# Fitting a helical minibinder to a lipocalin-like protein

How can a small helical protein grip a surface that mixes oily side chains, charges and exposed backbone? This site, on a lipocalin-like domain-containing protein from Sphingobacterium, offers all three across its strands and loops. Covering the oily parts releases water, but any polar group buried along the way needs a new partner.

Target sequence: MKRSVFFTVFSLSTVLLFSCNKEENVSVNELEGKWELSASIDGYTGQMEELDPGNGKIVEFGTKDYRFIEDNKIIKQGEYTIERKLSKLTNREESYIIYDGMKDGIPQTYTIQEDELTLSIHAMDGPASIYRKIK

Starting binder, 81 residues: SREAARTLAFIKKAARLLLEYKEEAEGEEREEAEEVLEQLLQMSDEDKRELKKEYEEATPPGSQDPEEMFRFAKRFIKRKQ

Folding the sequences together gives this model.
């Protein structure tokens, strides 16, 4: 009994709890996979343009890494993190993607509903890209 | 969803146009534009969808008129109060 109570000494577990809280970021798990572009929304006009399947415009998210691919060529890759913050644009918490540690860049958010991933520049005039999960 | 993404894009456009209108407005009208913008961003998702639908039914595709957006949003908000 006394020994079990001191196993709950979470000074190291406090660090692990922060890691577990980041693990509770189910959003990272839901991002993992291979996604093909299915539509884009112009940031100025707000008009949506749809793309056919097989267009070769793909984003892959692993546990910590990302790749943007066009026609089987990696056009951008690196590492990402997720931060949940209140958005003044939507007045609710949004999931922000931080690529390559660039916290001072233009904010980007994601949402997932079913097998659709939306990546948005989270600002006025910000375009959006809608992806369909393929793996 | 695609509908949610379209609605967000509309809200971004509306917010931009309201800011453009506010920048040109003075006095009471400037204060009103700021209040309309604030209320636009605080609307429920359902009200945002409804505003988008009504605006797009009443205006040409691709409209970019700040005064038109201000008057439309102001009337919509007043009706919902």
């Amino acid at each position: 009994m006394k020994r079990s109570v001191f196993f709950t000494v979470f000074s190291l577990s406090t660090v692990l709890l922060f890691s577990c809280n980041k693990e509770e970021n189910v959003s990272v798990n839901e991002l993992e996979g291979k996604w093909e572009l299915s539509a884009s929304i112009d940031g100025y006009t707000g008009q949506m343009e749809e793309l056919d399947p097989g267009n070769g415009k793909i984003v892959e998210f692993g546990t910590k890494d990302y790749r943007f691919i066009e026609d089987n060529k990696i056009i951008k890759q690196g590492e990402y993190t997720i931060e949940r913050k209140l958005s003044k644009l939507t007045n609710r918490e949004e999931s922000y993607i931080i690529y390559d540690g660039m916290k001072d860049g233009i904010p980007q958010t994601y949402t997932i509903q079913e097998d659709e991933l939306t990546l948005s520049i989270h600002a006025m005039d910000g375009p959006a890209s809608i992806y369909r999960k393929i793996k | 969803s695609r509908e949610a993404a379209r609605t967000l894009a509309f809200i971004k456009k509306a917010a931009r146009l309201l800011l453009e209108y506010k920048e040109e407005a003075e006095g009471e009208e400037r204060e009103e534009a700021e209040e309309v913008l604030e209320q636009l961003l605080q609307m429920s998702d359902e009200d945002k969808r409804e505003l988008k639908k009504e605006y797009e039914e009443a205006t040409p595709p691709g409209s970019q008129d700040p005064e038109e957006m201000f008057r439309f949003a102001k009337r919509f908000i007043k009706r919902k109060q």

All structures and outcomes here are computed predictions, and none has been checked by experiment. Residues belong to the binder unless identified as the target's.

## 1. R2H and Q42A

Q: R2 hydrogen-bonds to target S38, rests on target M48 and pairs with target E50 and E116, close to the positive target R132. Q42 grazes target N91. What do the mutations R2H and Q42A do?

A: Predicted affinity rises sharply, and this variant becomes the running best. H2 keeps the hydrogen bond, lies against target M48 and E50, and bonds through its backbone to target E116. The binder shifts, bringing L8 and A9 onto target I41 and pairing R6 with target E50, while S1 and K12 give up some contacts. Relief of repulsion may allow this seating, though the mutations are not separated here.

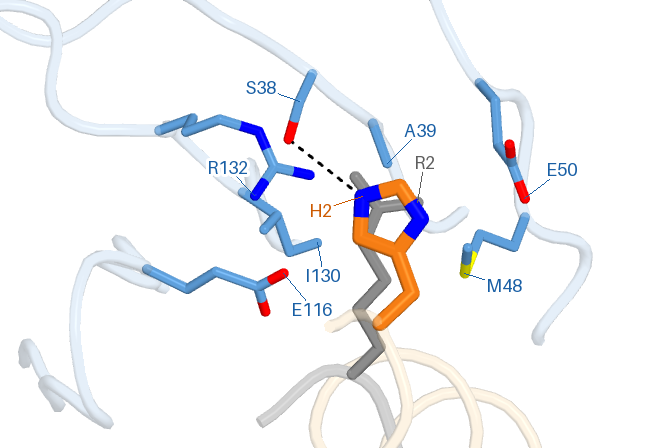
R2H, with the old side chain in gray, the new one in orange, and target residues including S38, E50 and R132 in blue. Only one of the repeated predictions is pictured each time, with dashes for its possible hydrogen bonds; the discussion ignores those that don't recur across predictions.

## 2. K13R and L41V

Q: K13, in helix 1, brushes target T45 and G46. L41, in helix 2, sits against target L89 and M124. How do K13R and L41V fare?

A: The variant ranks far worse. No reliable pose emerges, so contacts cannot explain why. Valine may be too short for the hydrophobic patch, but R13 could also matter.

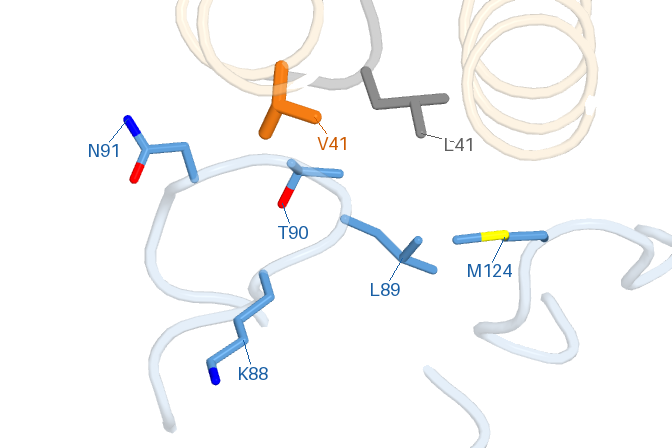
L41V, shown with target L89, T90 and M124.

## 3. A9T and A42Y

Q: A9 rests on target I41, while A42 only skims target T90 and R92. What follows from A9T and A42Y?

A: Computed binding goes down steeply, and the binder's placement becomes uncertain. Threonine's polar branch might crowd the spot where helix 1 meets the strand, although the bulky tyrosine is another suspect.

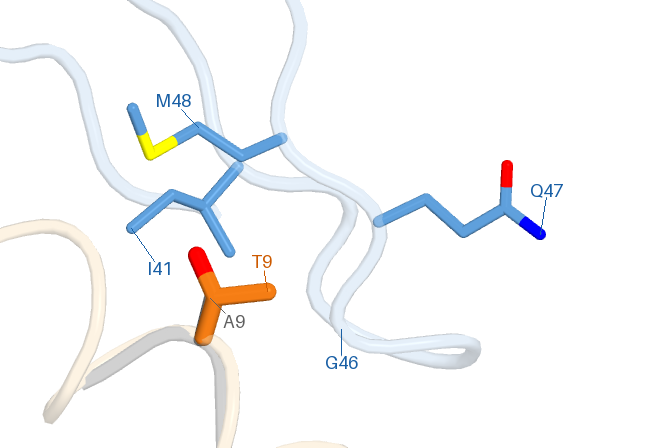
A9T laid onto the earlier pose, beside target I41, G46 and M48.

## 4. R6Y and L19R

Q: In helix 1, R6 lies along target M48 and forms a salt bridge with target E50, while L19 touches target M124. What happens with R6Y and L19R?

A: The predicted effect is strongly negative. Both new residues keep their packing partners, but Y6 trades the salt bridge for a hydrogen bond, and H2 loses its hold on target S38, M48 and E50. The ring may disturb the neighboring histidine, though R19's share is unknown.

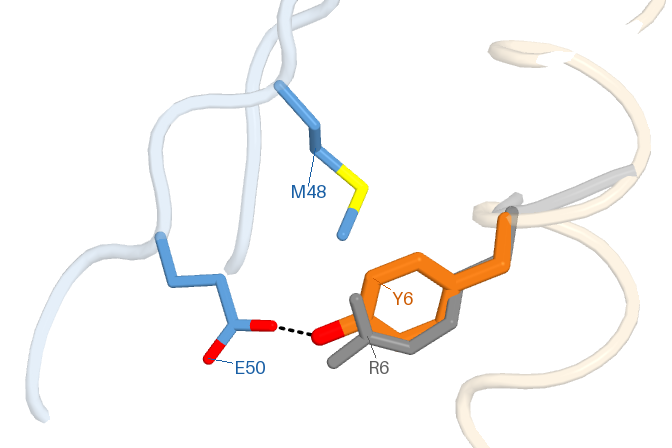
R6Y with target M48 and E50.

## 5. A9I and A42S

Q: A9 meets target I41, and A42 has only glancing contact with the target's T90 and R92. What about A9I with A42S?

A: Predicted affinity falls a long way, with no dependable pose. Isoleucine is nonpolar yet fares like threonine, which hints that position 9 is short of room. Both variants also alter position 42, so this remains tentative.

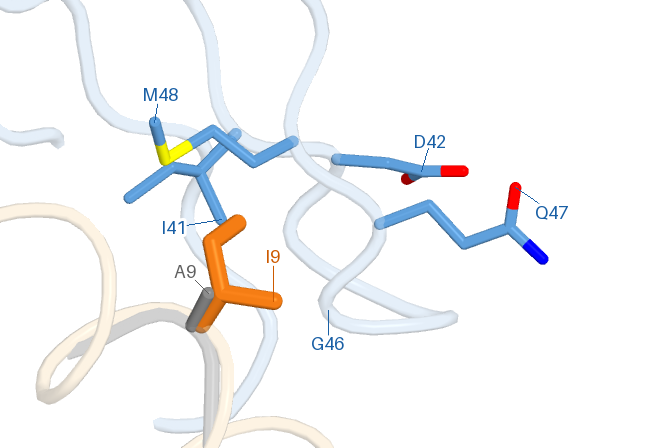
A9I laid onto the earlier pose, near target I41, G46 and M48.

## 6. R16V

Q: R16, in helix 1, leans on target Y44 and hydrogen-bonds to its backbone. What does R16V change?

A: Computed binding goes down. V16 still touches target Y44, but the hydrogen bond disappears, as do K12's bonds to the backbone of target A123 and M124. A long hydrogen-bond donor probably helps position this helix between the loops.

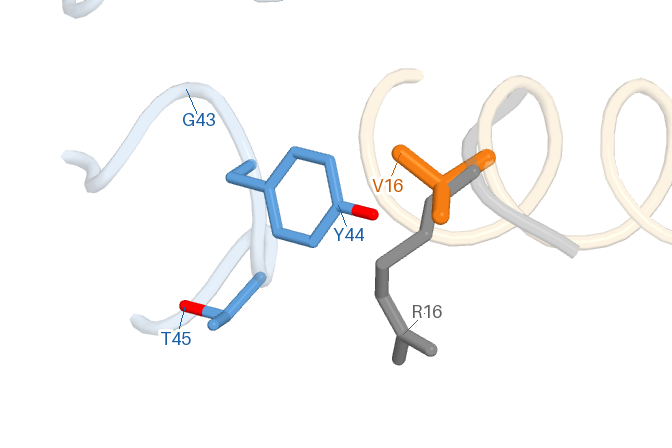
R16V beside target G43, Y44 and T45.

## 7. S63E

Q: S63 sits in a binder loop with no lasting target contact. Does S63E matter?

A: The predicted effect is positive, and E63 joins the running best. It makes no stable contact either, although K13 now settles against target G46. Any benefit seems indirect, and the contacts leave its cause unclear.

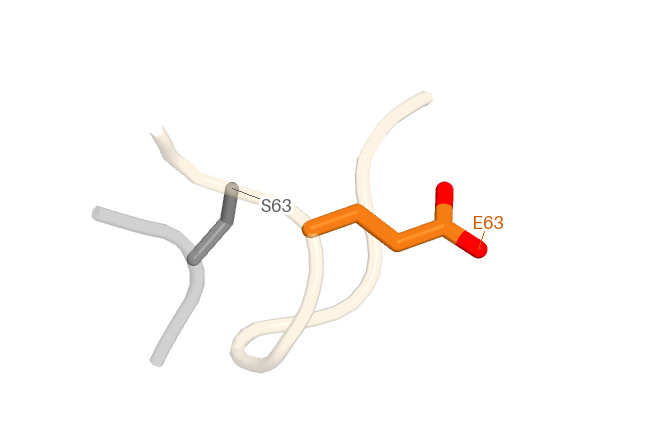
S63E, with the old binder laid onto the new pose and no target residue near enough to draw.

## 8. H2R and A42R

Q: H2 engages target S38, M48, E50 and E116, while A42 skirts target T90, N91 and R92. Where do H2R and A42R lead?

A: This variant ranks far worse. R42 reaches target N91, and R2 regains salt bridges to target E50 and E116 but again approaches target R132. The pose moves, pulling L8 and A9 off target I41 and breaking R6's salt bridge. The new charge pairs apparently cannot repay those losses.

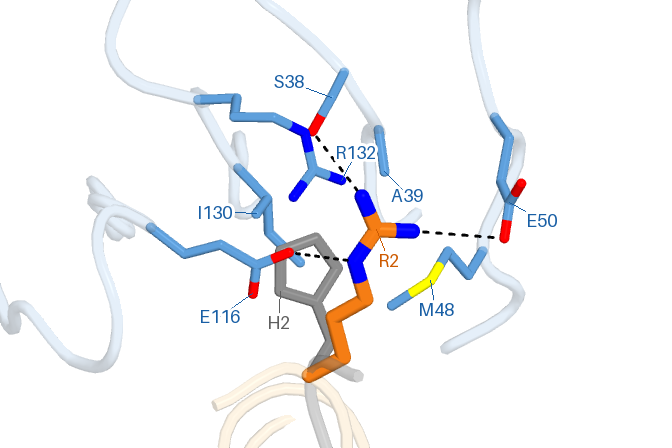
H2R, with the old binder laid onto the new pose, among target E50, E116 and R132.

## 9. H2R and A33V

Q: H2 nestles among target S38, M48 and E50, whereas A33, in helix 2, has no regular target partner. What comes of H2R with A33V?

A: Predicted affinity falls sharply. V33 stays out of contact, while R2 makes the same charge pairs as before and the shifted binder again loses its packing on target I41. The repetition points toward arginine at position 2 as the cause.

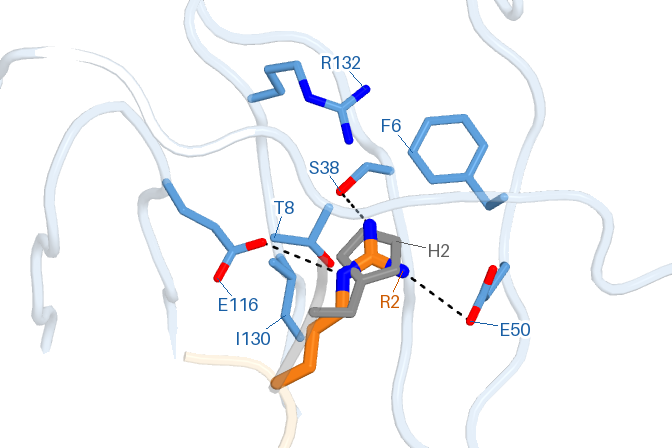
H2R with target S38, E50, E116 and R132.

## 10. H2K and D45F

Q: H2 hydrogen-bonds to target S38, and D45, in helix 3, forms a salt bridge with target R92. What is the effect of H2K and D45F?

A: The predicted effect is large and negative. K2 pairs with target E50 but lacks the hydrogen bond and sits near target R132. F45 exchanges its charge pair for packing against target T90 and R92. The binder shifts, losing R6's salt bridge and packing at A5 and L8. Either mutation could contribute.

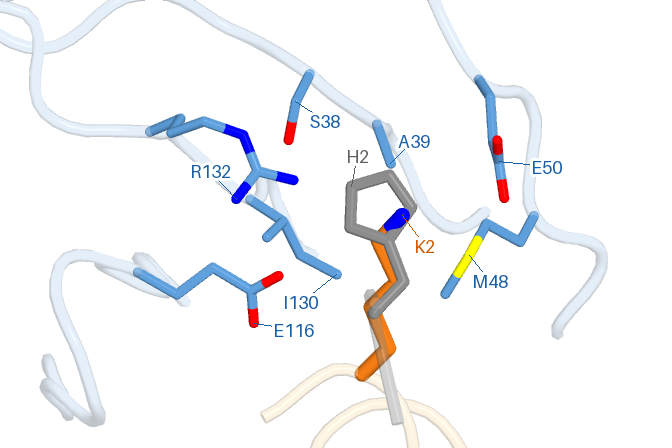
H2K beside target S38, M48, E50 and R132.

## 11. H2K

Q: With H2 seated against target S38, M48 and E50, what does H2K do alone?

A: Computed binding goes far down, and no pose can be trusted. This isolates position 2. As with arginine, a long positive side chain seems poorly suited near target R132, whereas histidine is compact and mostly neutral.

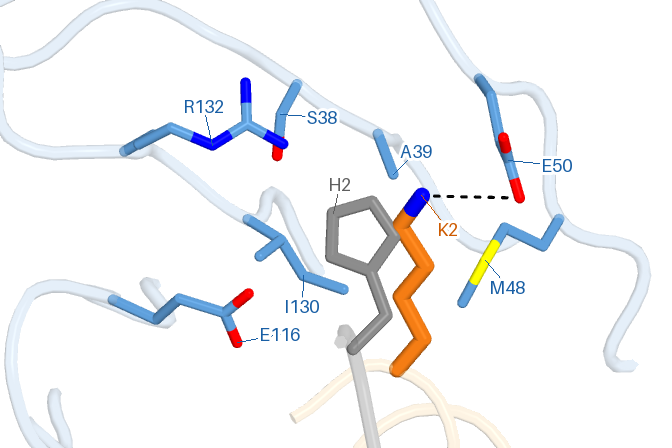
H2K with target S38, E50, E116 and R132.

## 12. R6D and A9R

Q: R6 contacts target M48 and E50, and A9 touches target I41. How does the binder respond to R6D and A9R?

A: It ranks far worse and has no well-defined placement. Aspartate would plausibly repel target E50, while arginine may not fit where alanine did. Their effects cannot be separated.

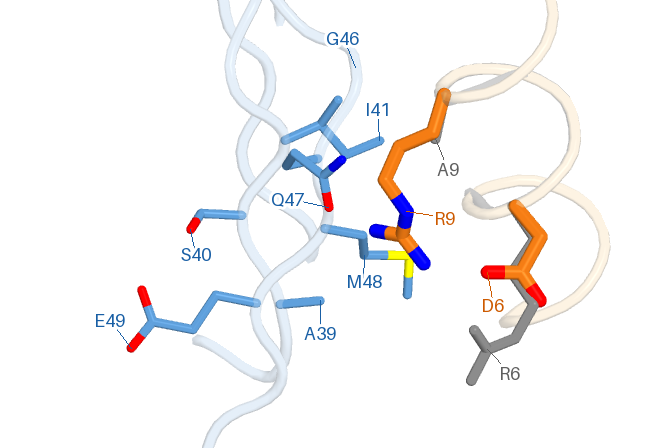
A9R and R6D laid onto the earlier pose, with target I41, M48 and E49.

## 13. L19K and A42H

Q: In the running best, L19 no longer holds a steady target contact, and A42 hardly reaches target T90, N91 and R92. What do L19K and A42H bring?

A: Predicted affinity rises, and both mutations enter the running best. H42 hydrogen-bonds to the backbone of target L89 and lies against target T90 and N91. K19 finds no stable partner, and K13 leaves target G46. The new loop contacts are a plausible explanation, but K19 may help too.

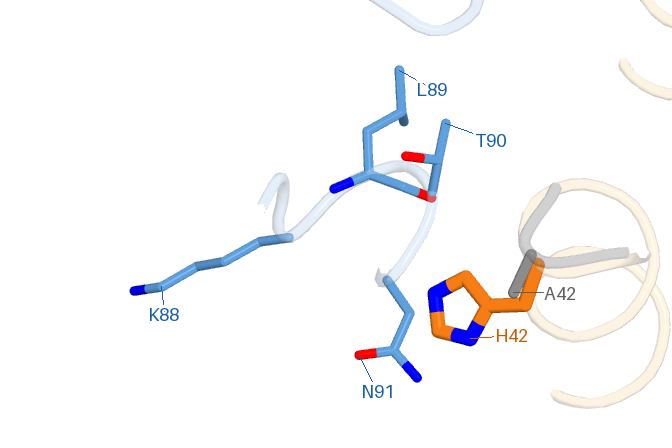
A42H beside target K88, L89, T90 and N91.

## 14. L41H

Q: L41 presses against target M124. What does L41H do?

A: The variant ranks worse. H41 touches target L89 as well as target M124, but R16 loses its hydrogen bond to the backbone of target Y44. A polar ring probably suits these oily neighbors less well than leucine does.

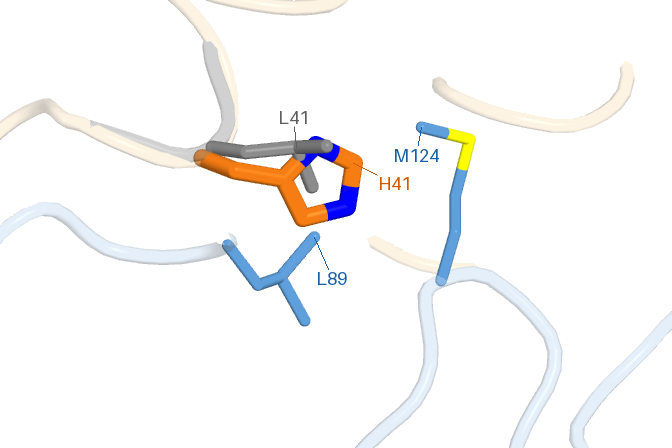
L41H with target L89 and M124.

## 15. A4V and A5M

Q: Early in helix 1, A4 grazes target Q113, and A5 rests on target M48 and I130. How do A4V and A5M fare?

A: Computed binding goes down markedly. V4 and M5 keep the same partners, but H2 comes away from target S38 and M48. The added bulk may wedge the histidine out of place.

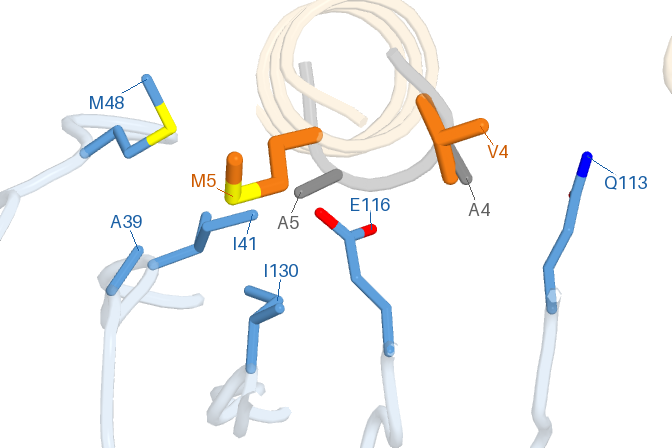
A5M and A4V, shown with target M48, Q113 and I130.

## 16. H2R and H42R

Q: H2 hydrogen-bonds to target S38, and H42 to the backbone of target L89. What happens under H2R and H42R?

A: The predicted effect is strongly negative, and the pose is unresolved. This agrees with the other variants that put a positive side chain at position 2, so it says little about R42 itself.

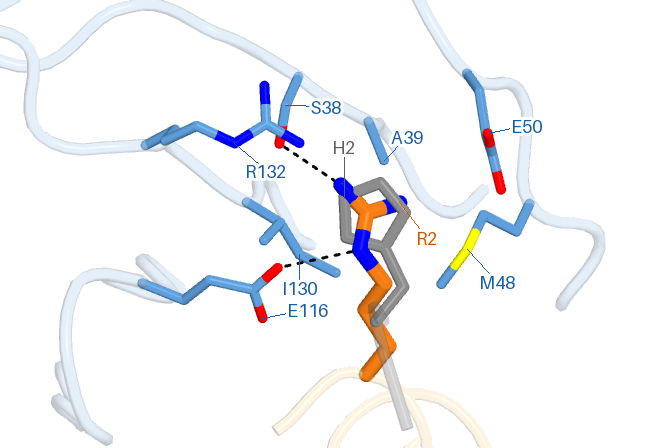
H2R among target S38, M48, E50 and R132.

## 17. K13H and R16Y

Q: K13 lightly touches target T45 and G46, while R16 lies on target Y44 and bonds to its backbone. What results from K13H and R16Y?

A: Predicted affinity falls. H13 gains a hydrogen bond to the backbone of target T45, but Y16 keeps only the packing, and K12 loses its bond to the backbone of target A123. The resemblance to R16V suggests that arginine's hydrogen bond matters, although H13 may play a part.

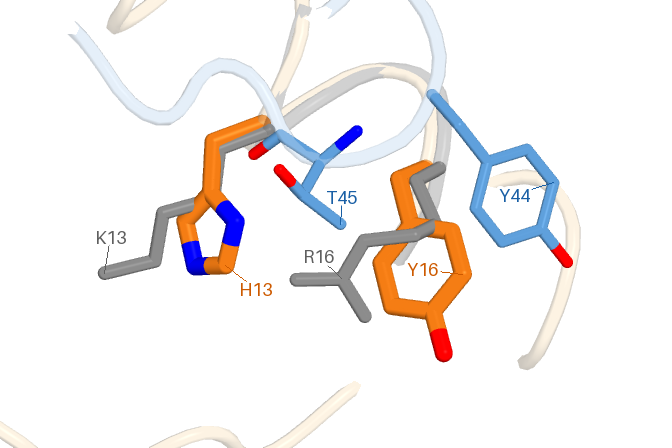
R16Y and K13H beside target Y44 and T45.

## The resulting design and its lessons

The overall best is variant 13, which ranks far better than the start and differs from it by R2H, L19K, Q42H and S63E.

Final sequence: SHEAARTLAFIKKAARLLKEYKEEAEGEEREEAEEVLEQLLHMSDEDKRELKKEYEEATPPGEQDPEEMFRFAKRFIKRKQ

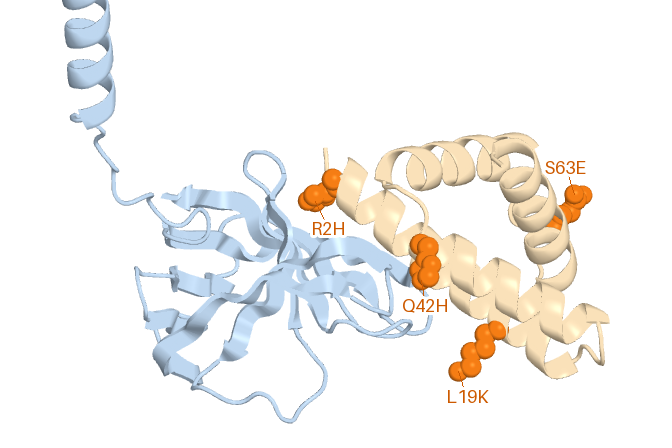
The final complex, with the target in pale blue, the binder in pale orange and side chains that differ from the start as orange spheres.

What does this target want from a binder? Along the strands, the predictions favor a compact histidine at position 2, bonded to target S38, and an arginine at position 6, paired with target E50. They appear to favor small side chains at positions 5 and 9, letting A5 sit on target M48 and I130 while L8 and A9 cover target I41.

Along the loops, the favored design bonds to exposed backbone: K12 to target A123, M124 and G126, R16 to target Y44, and H42 to target L89. Nonpolar A15, L37 and L41 gather around target M124, and acidic D45 meets target R92. Some of these roles, including K12's, rest on the modelled structure alone. Glutamate at position 63 is also favored, without an evident contact.

The predictions argue most directly against long positive side chains at position 2, losing the backbone hydrogen bond at position 16, and a polar ring at position 41. From paired mutations, they also caution against replacing R6 or adding bulk at positions 4, 5 and 9. Overall, they favor keeping helix 1 closely seated over gaining a local contact that displaces it.